Designing a nanobody against the bacterial UPF0102 protein C0603_09020

The target, UPF0102 protein C0603_09020: MSLLFGNKGEKKATDFLKKKGYKLLDKNYRCKYGEIDIIMEIGDILVFIEVKARSSEKYGLGYESVTTSKQEKLLKTAQTYMSENGERAARFDVVSIDGDKITHIENAF

The starting nanobody, numbered sequentially along its chain: DVQLVESGGGLVQAGGSLGLSCAASGTISSPFFAGWYRQAPGKQREMVATSVSSSLKAYADSAKGRFTISRDNAKNTVYLQMNSLKPEDTAVYYCNYLLDSPNAPSEDYWGQGTQVTVSS

Predicted starting complex, target first:
């Protein structure tokens, strides 16, 4: 996701997920392996979220557009976060935004 | 120093199951990241299933719902349970361990590979 989209799309995704009971923990977390757009929690589960703009093409679909190389980077980045902040049950979600349409894919990979 | 020893490969009929294991010998910390990769003749090596020490996992689309990666960090062993095997799963399967060390480059280790052959 580009830096130009990040703030606006991340705000929409964050607000949408807060209405579903998620609590925000961090945004734009970075380490030597990569970055994660949004980190939230729901109950005892830590949720790492990739925000996608425009999901009308296959490259915009959550887990189909996340290459295996990207998935590996996200796993390593998430593990780095948990090593710093405590290990918990966790998952990766995708939030796809196309204008006002928001699609939330749990366990996207 | 670190040697990965793979086992569990072999010949199986389509629809069957195999369990692969990969044990690290020598003195190491638990791997930060570990995974199973495969390479069929004439193709590039591809990811099958990966995991990190916290047990987050990622699967290739071809493996989802059929394969399960698991780890025993105390034994430095990584497993791949393969169910509902198909002829297109025929490949050499490699395990990979990544050790992460602060202020030093990461260390990759690869196993020798184990052949999985699925007959129709």
């Amino acid at each position: 996701m580009s830096l130009l989209f990040g703030n606006k799309g991340e705000k929409k995704a964050t607000d949408f997920l807060k209405k579903k009971g998620y609590k925000l923990l961090d945004k734009n977390y970075r380490c030597k392996y990569g970055e994660i757009d949004i980190i939230m929690e729901i109950g005892d589960i830590l949720v790492f979220i990739e925000v996608k703009a425009r999901s009308s093409e296959k490259y915009g679909l959550g887990y189909e557009s996340v290459t295996t190389s990207k998935q590996e980077k996200l796993l390593k980045t998430a593990q780095t976060y948990m090593s710093e902040n405590g290990e918990r049950a966790a998952r990766f979600d995708v939030v796809s935004i196309d204008g006002d349409k928001i699609t939330h894919i749990e366990n996207a990979f | 120093d670190v040697q990965l020893v793979e086992s569990g490969g072999g010949l199986v009929q389509a629809g069957g199951s195999l369990g692969l294991s990969c044990a690290a010998s020598g003195t190491i910390s638990s791997p930060f990241f570990a995974g199973w990769y495969r390479q069929a003749p004439g193709k590039q090596r591809e990811m099958v299933a990966t995991s990190v020490s916290s047990s987050l996992k990622a699967y290739a689309d071809s493996a989802k719902g059929r394969f399960t990666i698991s780890r025993d960090n105390a034994k430095n062993t990584v497993y791949l349970q393969m169910n509902s095997l198909k002829p297109e799963d025929t490949a050499v399967y490699y395990c990979n361990y990544l050790l992460d060390s602060p202020n030093a480059p990461s260390e990759d280790y690869w196993g020798q590979g184990t052949q999985v052959t699925v007959s129709s």

All structures and binding outcomes here come from a prediction model, not from measurement.

The first step is L99F, in the nanobody's CDR3 loop, where Leu99 has no steady contact with the target. The variant is predicted to bind better and becomes the baseline. Phe99 finds no steady partner either, and a hydrogen bond from the binder's Ser106 to target Tyr33 disappears, so the contacts don't explain the gain.

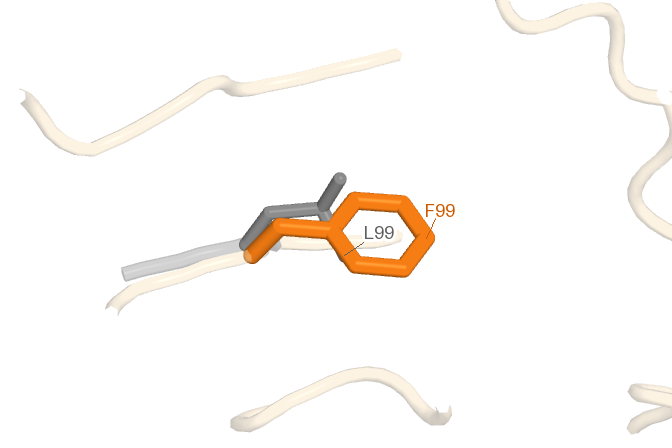
L99F, with no target residue close enough to draw; close-ups show old side chains in gray, new ones in orange and target residues in blue. Throughout, dashed lines are the polar contacts of just the one model drawn; the discussion ignores those that don't recur across predictions.

Next comes S106E, at a CDR3 serine that now only grazes target Tyr33. The predicted effect is negative. Glu106 hydrogen-bonds to that tyrosine, but the binder's Ser54 loses contact with target Glu87. The new bond may not repay the cost of drawing a charged group out of water.

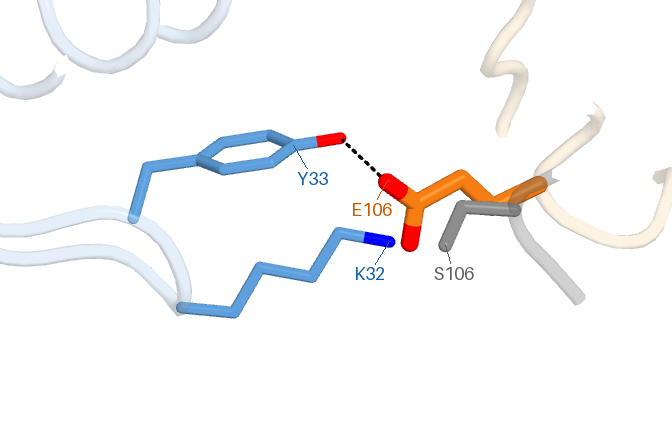
S106E beside target Lys32 and Tyr33.

F32L and D100L arrive together. Phe32, in CDR1, rests against target Tyr33, Lys76 and Gln79, while Asp100, in CDR3, forms a salt bridge with target Lys32 and a hydrogen bond with target Tyr33. The pair is predicted to bind more weakly. The pose shifts, leaving Leu32 just brushing Gln79 while Leu100 takes over the phenylalanine's three partners. CDR2 loses two hydrogen bonds to Gln79 and gains one to target Ala90. Lost polar contacts may matter, but neither change can be singled out.

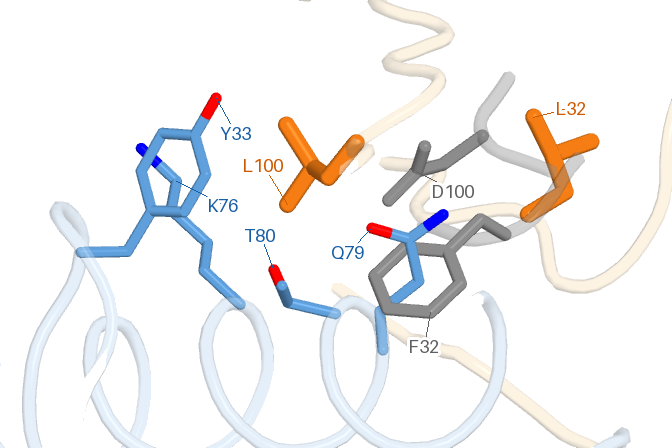
F32L and D100L with target Tyr33, Lys76, Gln79 and Thr80, the old binder overlaid on the new pose.

F32Y adds a hydroxyl to that same ring lying against target Tyr33, Lys76 and Gln79. This is a far poorer predicted binder, and the model cannot place it with confidence. Perhaps the site, in this pose, fits phenylalanine too closely to take an extra polar group.

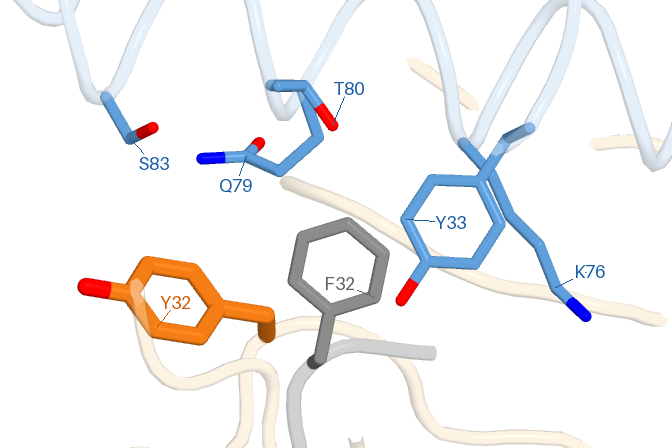
F32Y among target Tyr33, Lys76, Gln79, Thr80 and Ser83.

The following step combines F32V and F33L. The binder's Phe32 has the same three partners, and its neighbor Phe33 lies on a target helix at Glu72, Leu75 and Lys76. Predicted binding is much weaker, with no reliable placement. Removing both rings probably takes away too much contact surface.

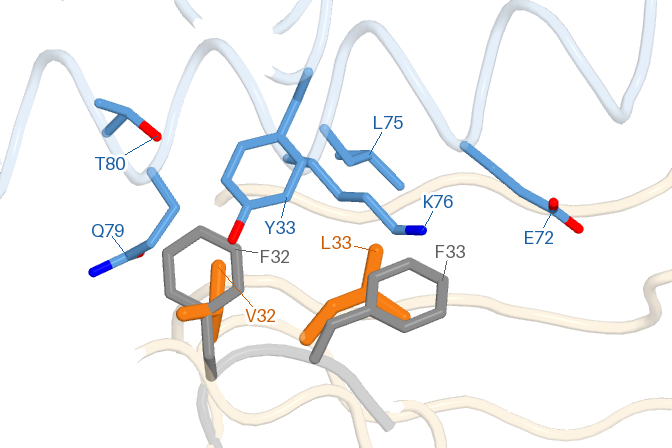
F32V and F33L with target Tyr33, Glu72, Leu75, Lys76, Gln79 and Thr80.

F33Y puts a hydroxyl on the ring that covers target Glu72, Leu75 and Lys76. The variant is predicted to bind more tightly, and the baseline now carries L99F and F33Y. The pose shifts so that the binder's Tyr33 lies on Leu75, Lys76 and Gln79. Its Phe32 gives up its packing, while its Pro31 gains a backbone hydrogen bond to Gln79 and settles against target Met82 and Ser83. The tyrosine has no hydrogen bond of its own, so the benefit may come from this reseating of CDR1.

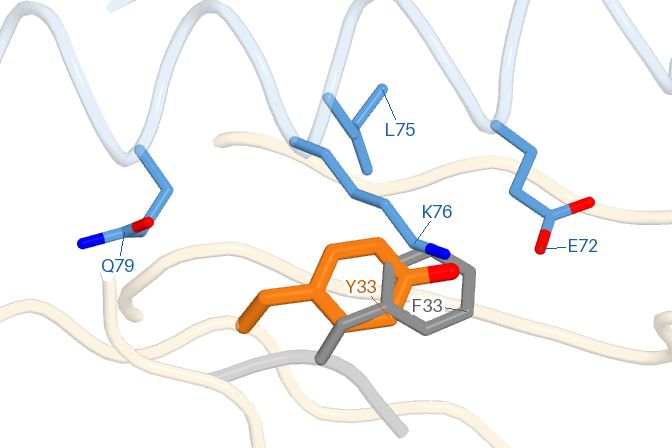
F33Y against target Glu72, Leu75, Lys76 and Gln79.

F99I returns to the binder's Phe99, which in the new pose leans on target Ser83. The predicted effect is strongly negative. Ile99 only skims target Gln79, and a new hydrogen bond from the binder's Ser30 to target Glu87 does not compensate. The smaller side chain probably cannot stand in for the broad ring.

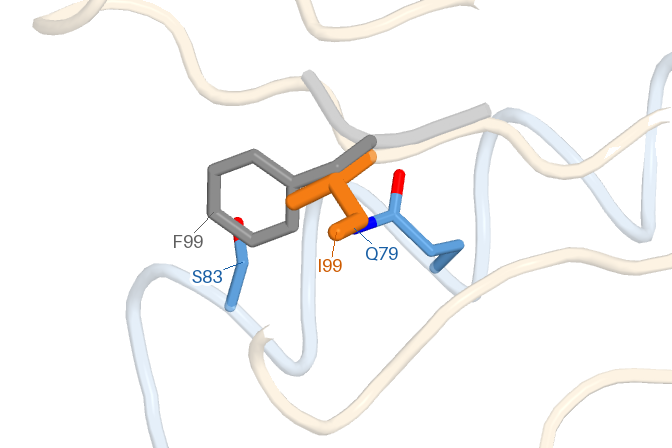
F99I near target Gln79 and Ser83.

D100L and P102R both alter CDR3. Asp100 now pairs with target Lys32, touches target Tyr33 and makes backbone hydrogen bonds to Gln79 and Ser83, while Pro102 sits against target Glu84. The combination is predicted to bind worse. Arg102 forms a salt bridge with Glu84, hydrogen-bonds to the backbone of target Arg30 and touches Tyr29 and Thr80. However, Leu100 loses the Lys32 bridge and the Ser83 bond, and the binder's Leu98 and Phe99 lose packing. Those losses may outweigh what the arginine adds.

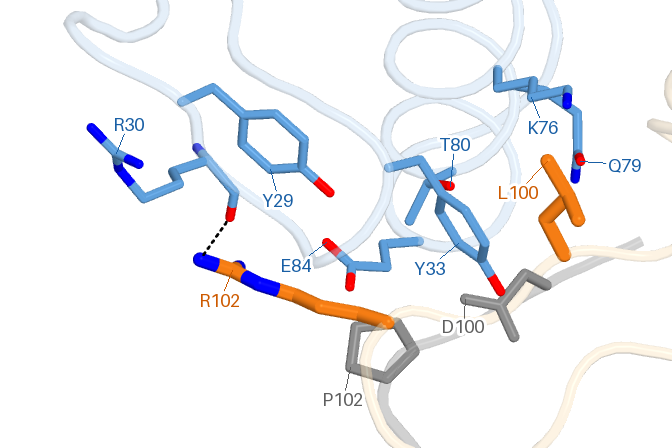
D100L and P102R with target Tyr29, Arg30, Tyr33, Lys76, Gln79, Thr80 and Glu84.

Y59F removes the hydroxyl from a CDR2 tyrosine in only glancing contact with target Thr68 and Gln71. The result is a poorer predicted binder. Phe59 makes the same faint contacts, so the interface offers no explanation.

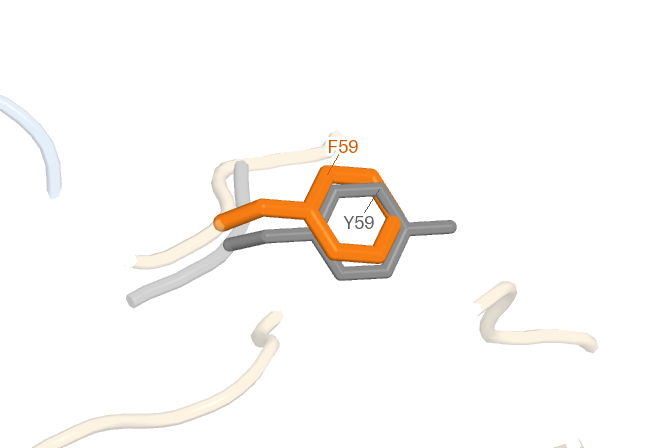
Y59F, with no target residue close enough to draw.

P102R is then tried alone, replacing the proline that rests on target Glu84. It is predicted to bind more weakly. With the binder's Asp100 still present, Arg102 finds no steady partner. Asp100 also loses both backbone hydrogen bonds, and Phe99 leaves target Ser83. Removing the rigid proline may loosen the loop when nothing anchors its replacement.

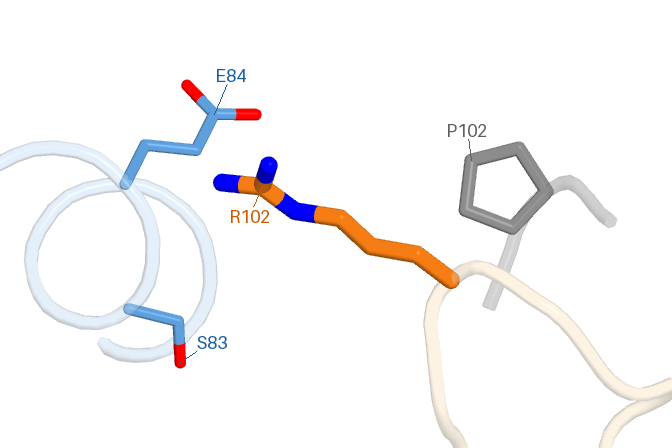
P102R near target Ser83 and Glu84, the old binder overlaid on the new pose.

F32Y and Y59N change two residues now at the margins: Phe32 grazes target Gln79, and Tyr59 grazes target Thr68 and Gln71. The predicted effect is negative. Tyr32 and Asn59 remain marginal, and the binder's Ser30 gains a hydrogen bond to target Glu87. These contacts neither explain the drop nor show which change causes it.

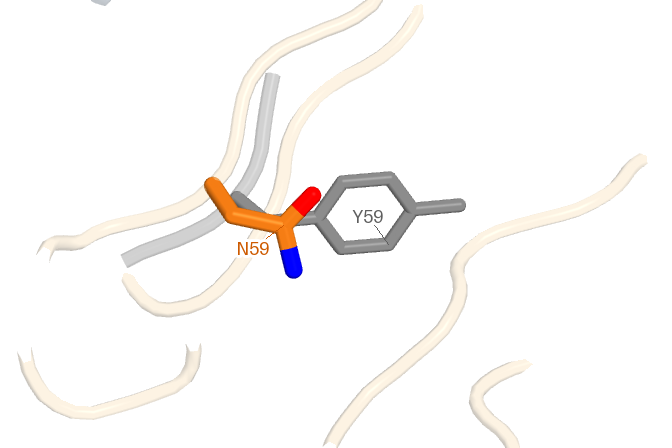
Y59N, with no target residue close enough to draw.

F99L restores the original leucine in place of the ring on target Ser83. This variant is predicted to bind far worse. Leu99 hardly reaches target Gln79, and the binder loses contacts in all three loops: Tyr33 with Gln79, Val52 with Met82, and Asp100 with Ser83. Taken with the isoleucine result, this suggests that the ring supports the wider interface in a way that greasiness alone does not.

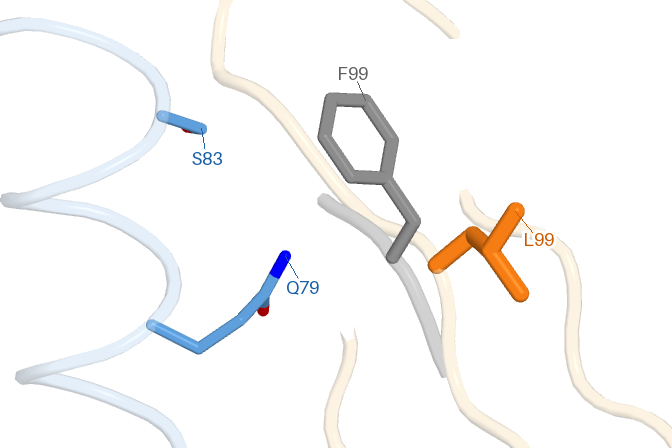
F99L near target Gln79 and Ser83.

P31I and Y33K both fall in CDR1. Pro31 bonds through its backbone to target Gln79 and touches Met82, Ser83 and Glu87, while the binder's Tyr33 covers target Leu75, Lys76 and Gln79. The pair makes a much poorer predicted binder, with no trustworthy pose. A lysine facing Lys76 could be repelled, and losing proline could reshape the loop, but this step cannot separate the two.

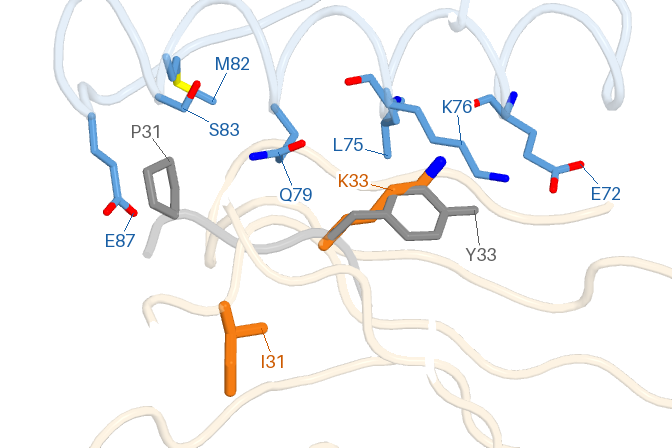
P31I and Y33K overlaid on the earlier pose, with target Glu72, Leu75, Lys76, Gln79, Met82, Ser83 and Glu87.

S106N enlarges a CDR3 serine that lightly touches target Lys32. It is predicted to bind worse. Asn106 presses against target Lys32 and Tyr33, but the binder's Asp100 loses its hold on both, and Phe99 slips off target Ser83. Since glutamate also fared worse here, a larger side chain may cost more elsewhere than it gains locally.

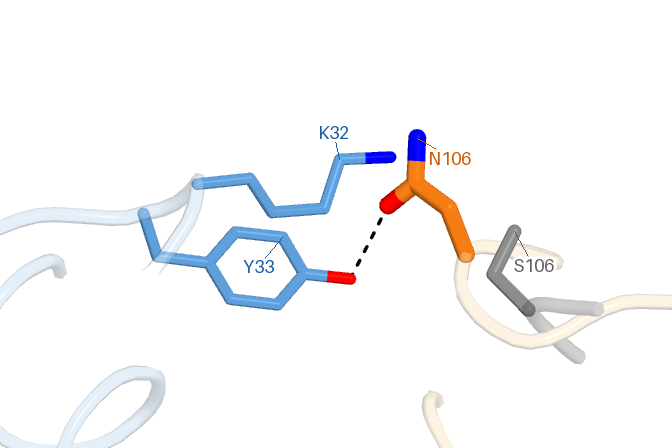
S106N beside target Lys32 and Tyr33.

D100N is next paired with P102R. Asp100 holds target Lys32 by a salt bridge, touches target Tyr33 and bonds through its backbone to Gln79 and Ser83, and Pro102 rests on target Glu84. The variant is a better predicted binder, and both changes join the baseline. Asn100 gives up the bridge but keeps the other contacts and adds a hydrogen bond to target Thr80, while the binder's Ser106 now bonds to Lys32. Arg102 grips Glu84 with a salt bridge and a backbone hydrogen bond, bonds to the backbone of target Arg30, and lies along Tyr29 and Cys31.

The arginine engages the target in both variants that lack Asp100, so the nearby negative charge may have been diverting it. Asparagine, unlike leucine, also preserves the polar contacts along the helix. D100N is never tested alone, so the credit belongs to the pair.

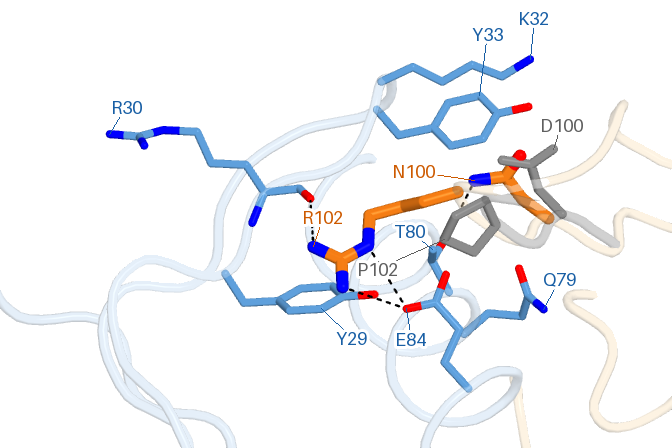
D100N and P102R with target Tyr29, Arg30, Lys32, Tyr33, Gln79, Thr80 and Glu84.

S55N and R102Q follow. Ser55, in CDR2, hydrogen-bonds to the backbone of target Ala90, and Arg102 links target Glu84 with the strand from Tyr29 to Cys31. The predicted effect is negative. Asn55 only brushes Ala90 and Arg91, Gln102 has no lasting contact, and the binder's Phe99 and Asn100 lose packing. Each change removes a polar anchor, and either could be responsible.

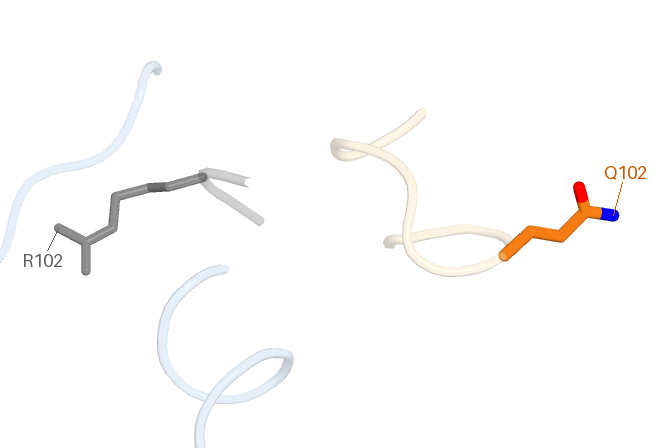
R102Q, the old binder overlaid on the new pose, with no target residue close enough to draw.

R102Y changes only that arginine, with its ties to target Tyr29, Arg30, Cys31 and Glu84. The variant is predicted to bind much more weakly. Tyr102 makes no steady contact, Phe99 leaves target Ser83, and Asn100 loses target Tyr33 and its backbone bond to Gln79. Like glutamine, tyrosine lacks the positive charge that probably holds this end of CDR3 against Glu84.

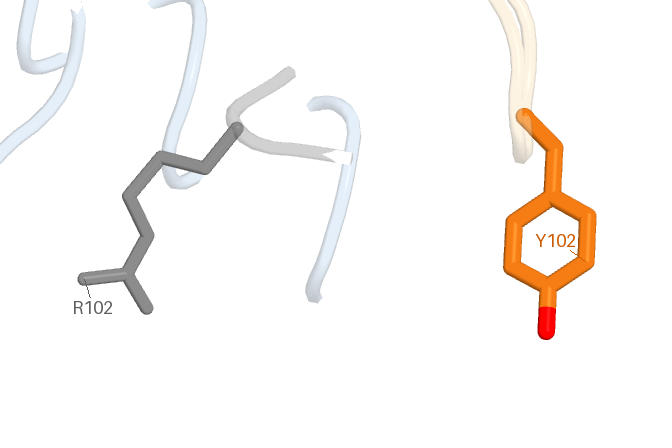
R102Y, the old binder overlaid on the new pose, with no target residue close enough to draw.

The best design overall carries F33Y, L99F, D100N and P102R. It is predicted to bind far better than the starting nanobody, and its interface is modelled with confidence.

Its sequence: DVQLVESGGGLVQAGGSLGLSCAASGTISSPFYAGWYRQAPGKQREMVATSVSSSLKAYADSAKGRFTISRDNAKNTVYLQMNSLKPEDTAVYYCNYLFNSRNAPSEDYWGQGTQVTVSS

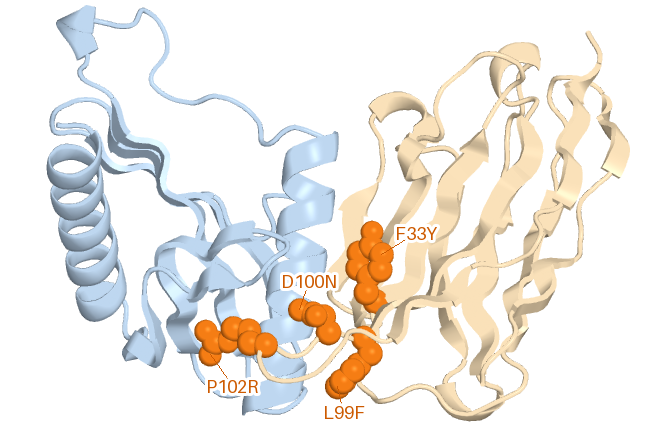
The whole final complex, with the target in pale blue, the binder in pale orange and side chains that differ from the start as orange spheres.

The predictions favor a binder that covers the target helix from Thr68 to Glu84 and reaches the strands beside it. Aromatic rings suit two binder positions: tyrosine at 33, over Leu75, Lys76 and Gln79, and phenylalanine at 99, on Ser83. In CDR3, the favored pairing is a neutral, polar asparagine at 100, bonded to Gln79, Thr80 and Ser83, with an arginine at 102 that reaches Glu84 and the Arg30 backbone. A small serine at 106 is enough to meet target Lys32.

Other binder residues carry the interface without having been changed individually. Pro31 and Val52 meet target Gln79 and Met82, Tyr37 bonds to Glu72, Ser55 bonds to Ala90, and the hydrophobic Leu56 sits against Phe48 and Phe92.

The predictions argue against leucine or isoleucine at binder position 99, larger polar residues at 106, and replacing Tyr59 or stripping the rings from CDR1. They also disfavor Arg102 alongside aspartate or leucine at 100, and an uncharged residue at 102 once Asn100 is in place.